# Reading an antibody interface on a bacterial nucleotidyltransferase domain

The target was a bacterial polymerase beta nucleotidyltransferase domain-containing protein, and the binder was an antibody Fv.

Target sequence: MNALIKEKVGLFLERLSDNGITPEKAYIFGSYAKGIENRLSDIDIAIISSGLSNDRFKERIRLMKIAYSVDSRIEPVPFNSATFVEEDPLVWEILTTGMLL

Starting Fv sequence: VH: QVQLQQSGAELVRPGTSVKVSCKASGYTFTHHAIEWIKQRPGQGLEWIGVIDPWFDEINYNEKFRVKATLTADKSSSTAYMQLSSLTSDDSAVYFCARTPLNYWGQGTLVTVSA VL: DIVMTQAAPSVPVTPGESVSISCRSSKSLLKSSGSSSLFWFLQRPGQSPQVLIYRASIRLSGVPDRFSGSGSGTAFTLRISRVEAEDVGVYYCMQSFSDPLTFGSGTRLEIK

This is the structural model for those sequences.
Amino acid sequence: MNALIKEKVGLFLERLSDNGITPEKAYIFGSYAKGIENRLSDIDIAIISSGLSNDRFKERIRLMKIAYSVDSRIEPVPFNSATFVEEDPLVWEILTTGMLL
Amino acid sequence: QVQLQQSGAELVRPGTSVKVSCKASGYTFTHHAIEWIKQRPGQGLEWIGVIDPWFDEINYNEKFRVKATLTADKSSSTAYMQLSSLTSDDSAVYFCARTPLNYWGQGTLVTVSA
Amino acid sequence: DIVMTQAAPSVPVTPGESVSISCRSSKSLLKSSGSSSLFWFLQRPGQSPQVLIYRASIRLSGVPDRFSGSGSGTAFTLRISRVEAEDVGVYYCMQSFSDPLTFGSGTRLEIK
Repeated sequence: MNALIKEKVGLFLERLSDNGITPEKAYIFGSYAKGIENRLSDIDIAIISSGLSNDRFKERIRLMKIAYSVDSRIEPVPFNSATFVEEDPLVWEILTTGMLL
Repeated sequence: QVQLQQSGAELVRPGTSVKVSCKASGYTFTHHAIEWIKQRPGQGLEWIGVIDPWFDEINYNEKFRVKATLTADKSSSTAYMQLSSLTSDDSAVYFCARTPLNYWGQGTLVTVSA
Repeated sequence: DIVMTQAAPSVPVTPGESVSISCRSSKSLLKSSGSSSLFWFLQRPGQSPQVLIYRASIRLSGVPDRFSGSGSGTAFTLRISRVEAEDVGVYYCMQSFSDPLTFGSGTRLEIK
């Protein structure tokens, strides 16, 4: 993962904290974790926090508004800590192919 | 405050070249790419291409690959677009915009007149 | 190149009414993430375009909630409820799924 993308991801995580969303864990996944990205590829980031509600749609909208101020390619996927379990196929993908931040 | 300040209007003759500038301020110039967009009345918006000053990479819309040349000067935080072999079809307003098109310059009117 | 089609070149509207503006793409804009790579812009007279909506449905900060985007894949709609005088301008859709980025031909909103 190149230095500019790392810096943008770091800035995004800082802004989440500034907005009261403290990530307990975060993973980059998808094309950027696999090294097959292009300039239009989403930067997929799982955000795990006990402060995120189980309403993933509402939380995703909140996170995406913050992400847009950093880079509109950032695609945040929120998880309440209790729902980040291997039985979820997306979580299994994140854990097996993603990069812990 | 992110700002993209473009050079002023140009009145030029067919067959000549023109160079439009886009000076960026309020952010680290190399951290975001600059896109160029053409607007003619009745033709809407056309994407010309993008220059990424971090990677020194340029990607053109093939329609404009011969017409337009994109460059950037990191020391002055300025992107440039040169249009060559001008014809009346090149008369338009040209915008620069920072990826992902959330900050736009004010536009530069280029008029090609015999 | 992905062709973006806005079938209506203009829509007249009475202030306070709602309107919808349609946009279709020649190819699916749906990414594996489940979002569609679709922007909506407004260009007010004499101004540069401004982003209203990205990823088909996400309103930018400062955009009134009477603007909403919907659709996925190849068909998209911008809805403007309770139209106001400041909404006058040309609305463009744009795809960011693949280069070259391409815009619809625009739909002019006119107050009657």

All structures here were computer models, and all effects on binding were predicted from them rather than measured. Antibody residues carry H: or L: for the heavy or light chain and are numbered sequentially along each chain. Target residues have no prefix.

The starting site combined charged and nonpolar patches. In a target loop, Arg39 formed salt bridges with H:Glu35 and L:Asp99, while Leu40 lay against L:Leu101. Asp42 and the strand residue Glu75 made an acidic patch, met by L:Lys31, L:Ser33, L:Ser35 and L:Arg55. The helical residues Met64 and Tyr68 offered packing surface, mainly to the light chain, and Leu4 on another helix touched H:His31 and H:Trp54.

## Candidate 1

Asparagine in place of both H:Thr99 and L:Ser36, with alanine in place of L:Leu60, lowered computed binding. H:Asn99 only grazed Arg39 and Arg73, and L:Asn36 made no lasting contact. L:Ala60 still touched Tyr68, but L:Tyr54 lost its hydrogen bond to the Met64 backbone and L:Arg55 stopped packing against Met64. The hold on this helix may have loosened, and the starting design remained the best so far.

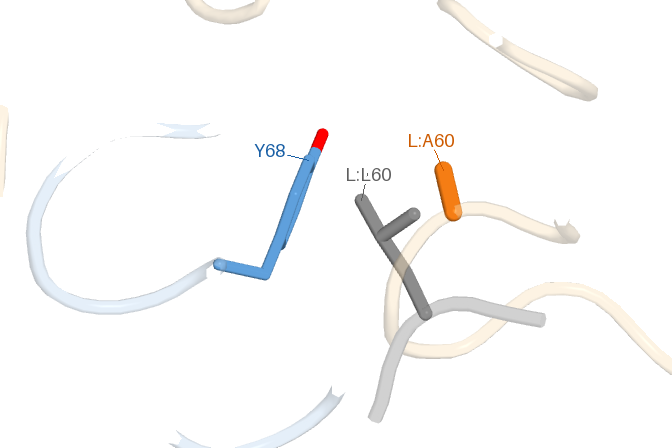
Alanine in place of L:Leu60 beside Tyr68, with the old side chain gray, the new one orange and target residues blue. The close-ups each come from a single predicted structure, whose polar contacts are dashed; the discussion ignores those that don't recur across predictions.

## Candidate 2

Aspartate in place of L:Ser33 and tryptophan in place of L:Ser35 were together predicted to be deleterious. These CDR-L1 serines had donated hydrogen bonds to Asp42 and Glu75, respectively. The tryptophan kept the bond to Glu75 and added packing against Arg60, Ile61 and Met64. The aspartate, however, put a negative charge beside both acids, and that repulsion plausibly outweighed the added packing.

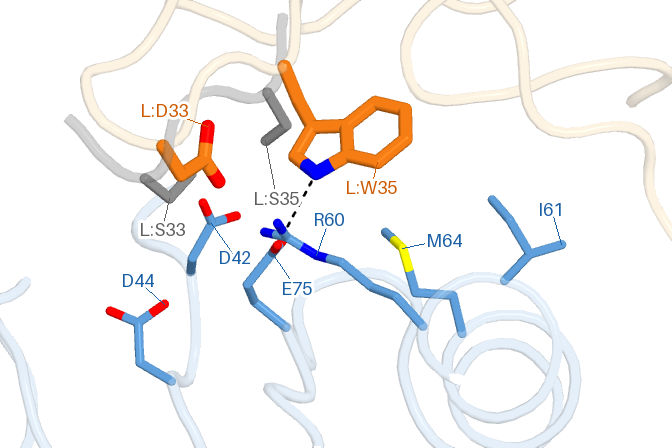
Aspartate in place of L:Ser33 and tryptophan in place of L:Ser35, with Asp42, Met64, Glu75 and neighbors.

## Candidate 3

With tyrosine in place of H:His31 and valine in place of L:Asp99, computed binding fell sharply. The histidine had rested on Leu4 and made a backbone hydrogen bond with Lys8, while the CDR-L3 aspartate had paired with Arg39. Valine cannot form that salt bridge. The complex could not be modelled reliably, so neither substitution could be blamed alone.

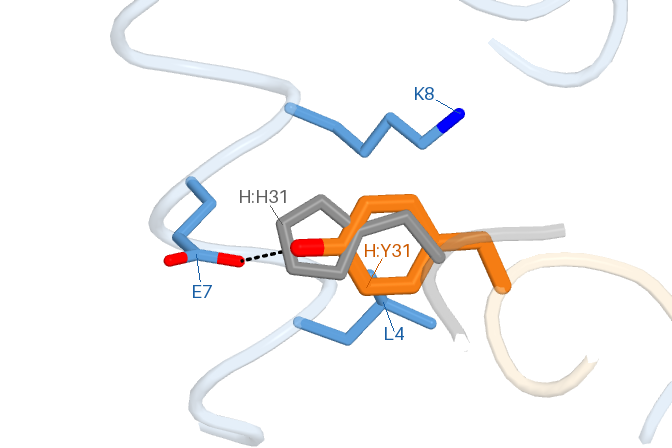
Tyrosine in place of H:His31, near Leu4, Glu7 and Lys8.

## Candidate 4

Methionine in place of H:Trp54, valine in place of L:Arg55 and phenylalanine in place of L:Leu60 were predicted to be strongly deleterious. No dependable pose emerged. The tryptophan had covered Leu4, and the leucine Tyr68. L:Arg55 in CDR-L2 had done much more: it formed salt bridges with Asp42 and Glu75, packed on Met64 and hydrogen-bonded to the backbone of Ser72 and Arg73. A short nonpolar valine could supply none of those polar bonds, making it a likely contributor.

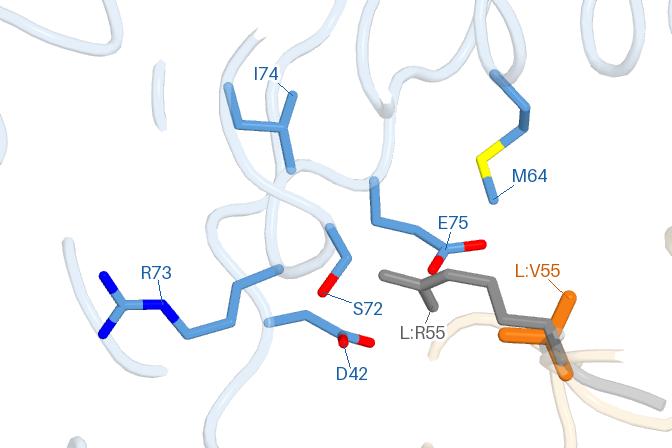
Valine in place of L:Arg55, among Asp42, Met64, Ser72, Arg73, Ile74 and Glu75.

## Candidate 5

This candidate carried threonine in place of H:Asn102, phenylalanine in place of L:Leu60 and tyrosine in place of L:Ser98. Computed binding went far down, and the placement of the Fv became uncertain. H:Asn102 and L:Leu60 had both packed against Tyr68, whereas L:Ser98 had only brushed Leu40. Reshaping two partners of the same ring at once may have spoiled their fit.

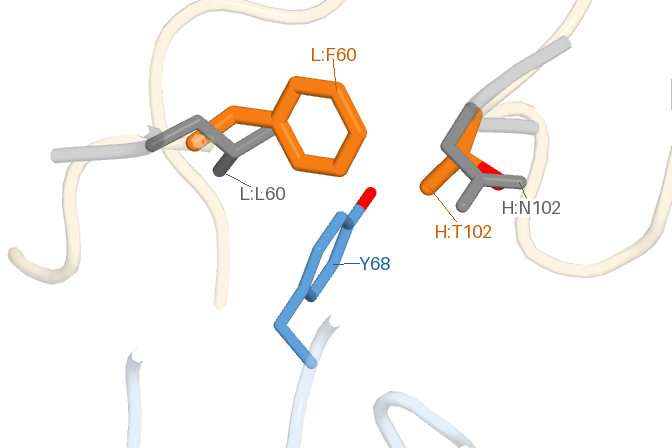
Phenylalanine in place of L:Leu60 and threonine in place of H:Asn102 around Tyr68, overlaid on the earlier pose.

## Candidate 6

Leucine in place of H:Pro53 and aspartate in place of H:Glu57 brought computed binding down. Neither CDR-H2 position held a steady contact before or after. Nearby, H:Trp54 gained packing on Asn2, and H:Phe55 on Glu37 and Asn38. Yet three hydrogen bonds disappeared: H:His31 to Lys8, L:Ser33 to Asp42 and L:Tyr54 to Met64. Removing a proline can alter a loop's shape, which might have shifted the whole Fv.

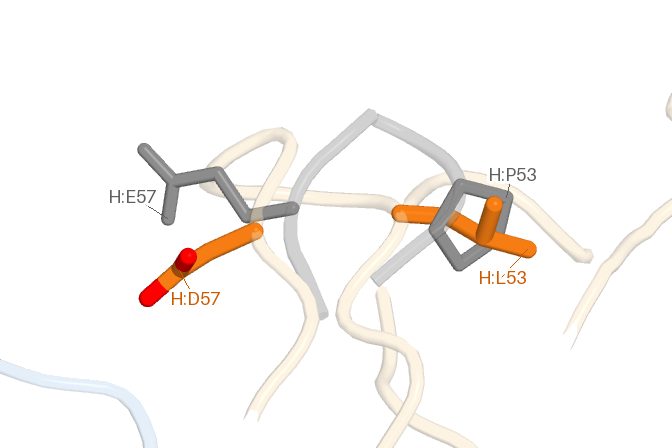
Leucine in place of H:Pro53 and aspartate in place of H:Glu57, with the old binder overlaid on the new pose and no target residue near enough to draw.

## Candidate 7

Histidine in place of L:Tyr54, combined with tyrosine in place of L:Ser96, was predicted to be highly deleterious. Although a framework residue, L:Tyr54 had packed on Tyr68 and Ser72 and hydrogen-bonded to the Met64 backbone. The shorter histidine probably could not span the same distance. A bulky ring at L:96, where serine had scarcely met Leu40, may also have hurt, but there was no trustworthy pose to check.

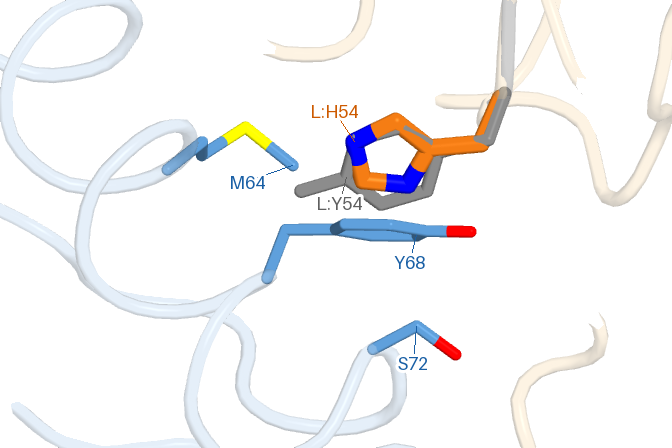
Histidine in place of L:Tyr54, overlaid on the earlier pose with Met64, Tyr68 and Ser72.

## Candidate 8

Asparagine in place of L:Ser35, glycine in place of L:Tyr54 and histidine in place of L:Leu60 sent computed binding steeply down. The model settled on no clear arrangement. Asparagine could in principle have kept the serine's hydrogen bond to Glu75. Glycine, though, removed the ring that had lain against Tyr68, and histidine made another partner of Tyr68 more polar.

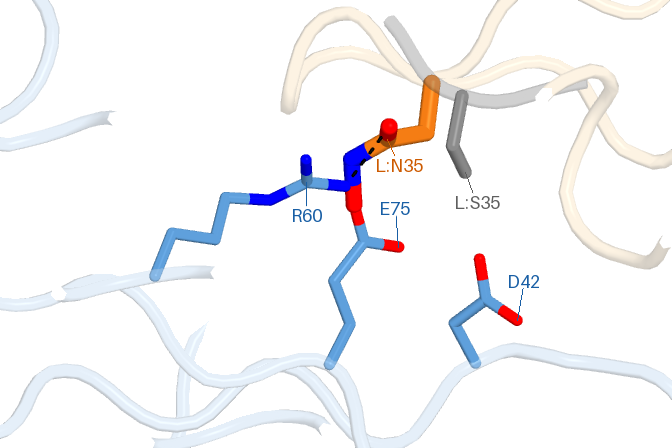
Asparagine in place of L:Ser35, near Asp42, Arg60 and Glu75.

## Candidate 9

Phenylalanine in place of both H:Thr30 and H:Asn102, plus methionine in place of L:Asp99, was predicted to be very deleterious. H:Thr30 had been marginal to Leu4, and H:Asn102 in CDR-H3 had packed on Tyr68. With no reliable pose, it was unclear whether either new ring could fit. As in candidate 3, Arg39 was deprived of an acidic partner.

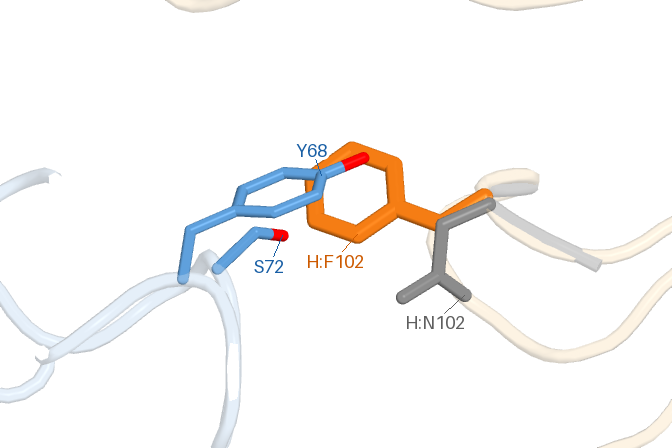
Phenylalanine in place of H:Asn102, overlaid on the earlier pose with Tyr68 and Ser72.

## Candidate 10

Computed binding went down with methionine in place of L:Phe39, valine in place of L:Ile58 and glutamine in place of L:Ser96. L:Val58 still packed on Met64, and the other two positions stayed in faint contact with Tyr68 and Leu40, respectively. Valine offers a little less nonpolar surface than isoleucine, but the contacts did not explain the decline.

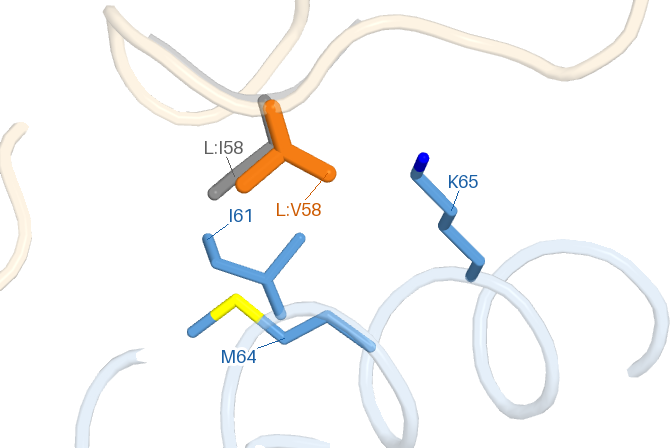
Valine in place of L:Ile58, near Ile61, Met64 and Lys65.

## Candidate 11

Phenylalanine in place of L:Ser33 and lysine in place of L:Asp99 produced a large drop in computed binding. The Fv could not be placed with confidence. Phenylalanine lacks the hydroxyl that had bonded to Asp42, and lysine put a positive charge where Arg39 had found a negative one. That reversal could have been enough, so this candidate said little about whether a ring suited L:33.

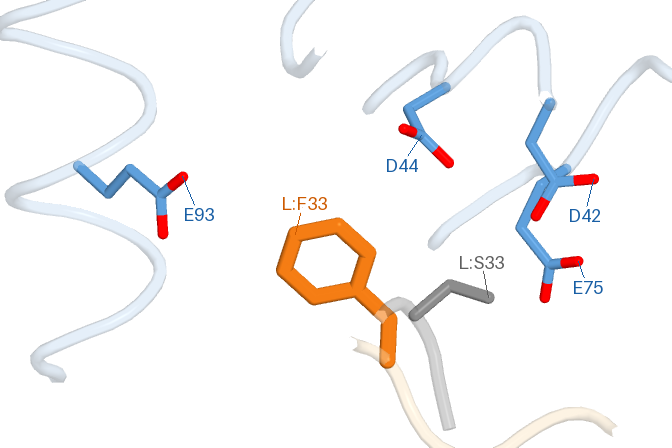
Phenylalanine in place of L:Ser33, overlaid on the earlier pose with Asp42, Asp44, Glu75 and Glu93.

## Candidate 12

Asparagine in place of L:Ser33, glutamate in place of L:Tyr54 and leucine in place of L:Asp99 were predicted to be severely deleterious. No convincing complex resulted. Asparagine can still donate hydrogen bonds, as the serine had to Asp42. The other substitutions looked harsher, exchanging the ring against Tyr68 for a charge and removing a salt bridge to Arg39.

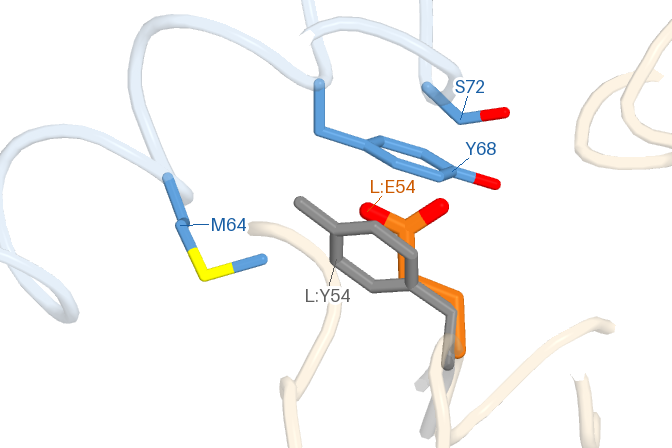
Glutamate in place of L:Tyr54, overlaid on the earlier pose with Met64, Tyr68 and Ser72.

## Candidate 13

With alanine in place of L:Leu60 and leucine in place of L:Asp99, computed binding went down a long way. The pose was again unresolved. Candidate 1 had carried the same alanine beside Tyr68 with a milder penalty and a defined interface. This pointed toward the lost pairing of L:Asp99 with Arg39, although that substitution was never tested alone.

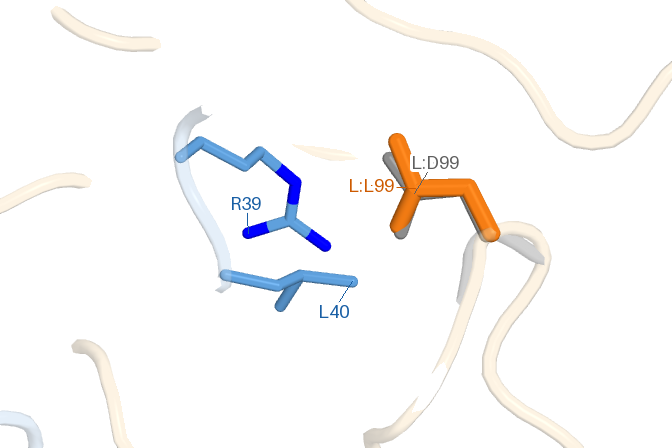
Leucine in place of L:Asp99, overlaid on the earlier pose with Arg39 and Leu40.

## Candidate 14

Leucine in place of H:Pro53, serine in place of H:Glu57 and alanine in place of L:Leu60 were predicted to be deleterious. The two heavy-chain positions again stayed clear of the target. This time L:Ala60 lost Tyr68, as did H:Asn102, and L:Tyr54 lost both its bond to Met64 and its packing on Ser72. These losses suggested a weaker grip around Tyr68. The starting design was still the best so far.

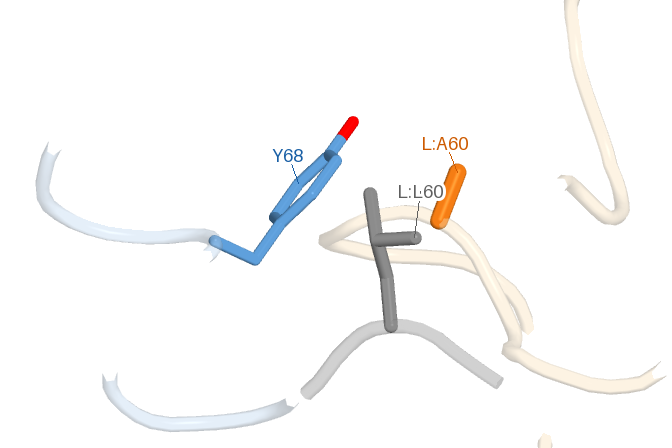
Alanine in place of L:Leu60, shown with Tyr68.

## Candidate 15

Lysine in place of H:Pro100, tryptophan in place of L:Phe39 and tyrosine in place of L:Leu60 made computed binding plunge. The proline had packed on Ser72 and the leucine on Tyr68, which the phenylalanine had only skimmed. Three larger side chains may have crowded this region, though no credible pose was available to confirm it.

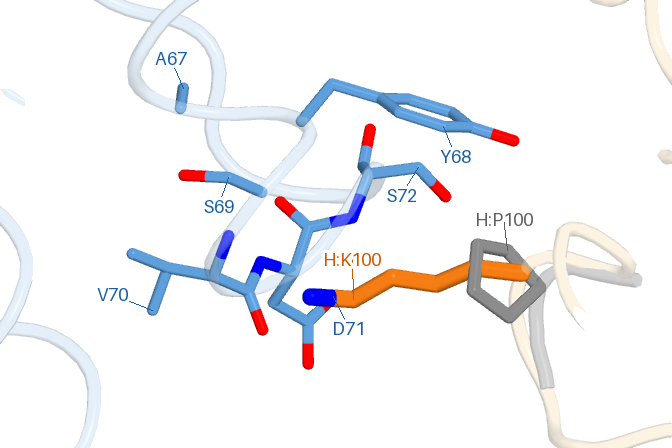
Lysine in place of H:Pro100, overlaid on the earlier pose with target residues Ala67 through Ser72.

## Candidate 16

Methionine in place of H:Phe55 and arginine in place of L:Ser33 raised computed binding. H:55 remained in slight contact with Asn2. L:Arg33 gave up the serine's bond to Asp42 but kept packing on Glu75, reached Phe29 and formed salt bridges with Asp44 and Glu93. A long, positive side chain suited this acidic region and probably drove the gain, even though H:Glu35 lost its salt bridge to Arg39. Both substitutions were carried forward in the new best design so far.

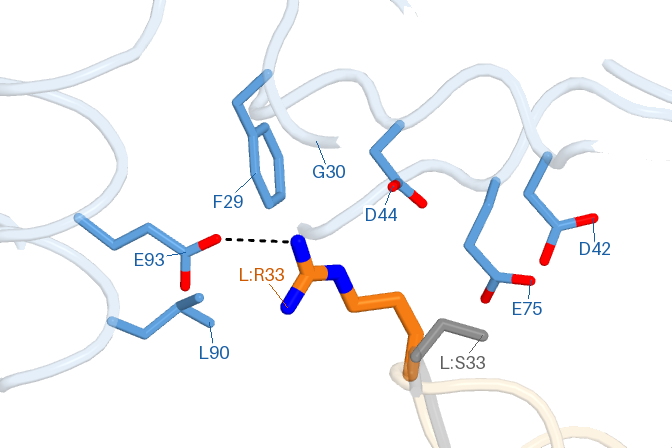
Arginine in place of L:Ser33, with Phe29, Asp42, Asp44, Glu75, Glu93 and neighbors.

## Candidate 17

Tyrosine in place of L:Arg33, isoleucine in place of L:Ser96 and asparagine in place of L:Phe97 were predicted to be beneficial relative to candidate 16. The arginine's salt bridges and Glu75 contact were gone, as was the salt bridge from L:Lys31 to Asp42. Instead, the tyrosine packed against Phe29, Gly30, Asp44, Leu90 and Glu93 and hydrogen-bonded to Glu93. Both CDR-L3 positions stayed at the fringe of Leu40. A broad ring with a polar tip seemed the likeliest source of the gain, though it was not isolated. All three substitutions were kept.

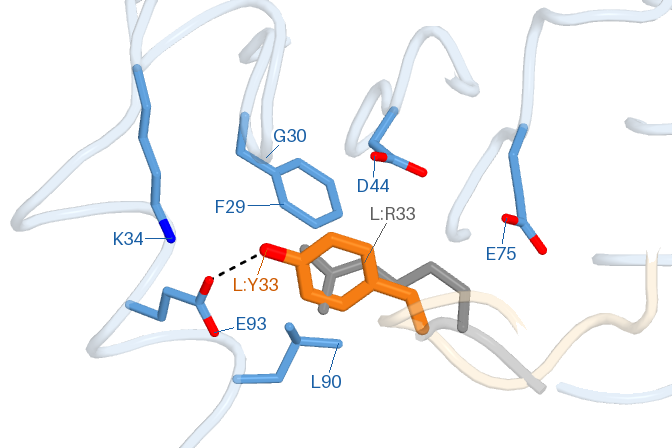
Tyrosine in place of L:Arg33, with Phe29, Gly30, Asp44, Leu90, Glu93 and neighbors.

## The resulting design

Candidate 17 was the best overall, with a confidently modelled interface and computed binding far above the start. It differed from the starting Fv by H:Met55, L:Tyr33, L:Ile96 and L:Asn97.

Final Fv sequence: VH: QVQLQQSGAELVRPGTSVKVSCKASGYTFTHHAIEWIKQRPGQGLEWIGVIDPWMDEINYNEKFRVKATLTADKSSSTAYMQLSSLTSDDSAVYFCARTPLNYWGQGTLVTVSA VL: DIVMTQAAPSVPVTPGESVSISCRSSKSLLKSYGSSSLFWFLQRPGQSPQVLIYRASIRLSGVPDRFSGSGSGTAFTLRISRVEAEDVGVYYCMQINSDPLTFGSGTRLEIK

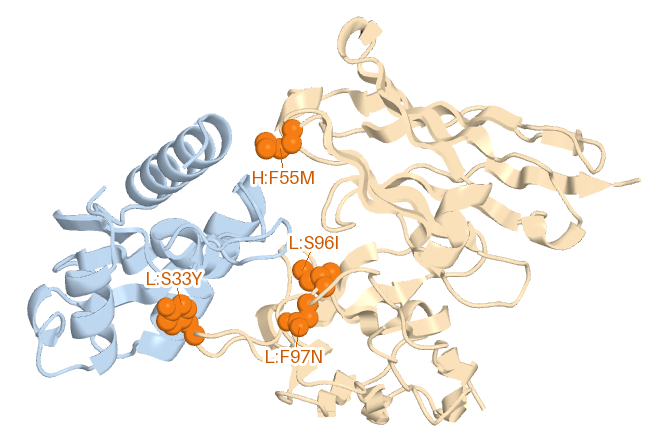
The final complex, with the target pale blue, the binder pale orange and side chains that differ from the start as orange spheres.

## What the target wants from a binder

The predictions favor a side chain at L:33 that reaches Phe29, Asp44 and Glu93 and offers Glu93 a polar partner. Arginine and tyrosine both did so, and tyrosine appeared in the best design. They also favor keeping L:Arg55 against Asp42 and Glu75, supported by L:Lys31 and a hydrogen-bond donor at L:35. Arg39 appears to need an acid at L:99, since every candidate without one suffered a large predicted loss.

Around Met64, Tyr68 and Ser72, the models favor the original packing from L:Tyr54, L:Ile58, L:Leu60, H:Pro100 and H:Asn102. H:His31 and H:Trp54 cover Leu4, while H:Val50 and L:Leu101 pack on Arg39 and Leu40.

The changes to avoid, by these predictions, are negative charge beside Asp42 and Glu75, loss of the acid facing Arg39, and replacement of the residues around Tyr68 with either smaller or bulkier ones. Because every candidate combined substitutions, each of these preferences remains an inference.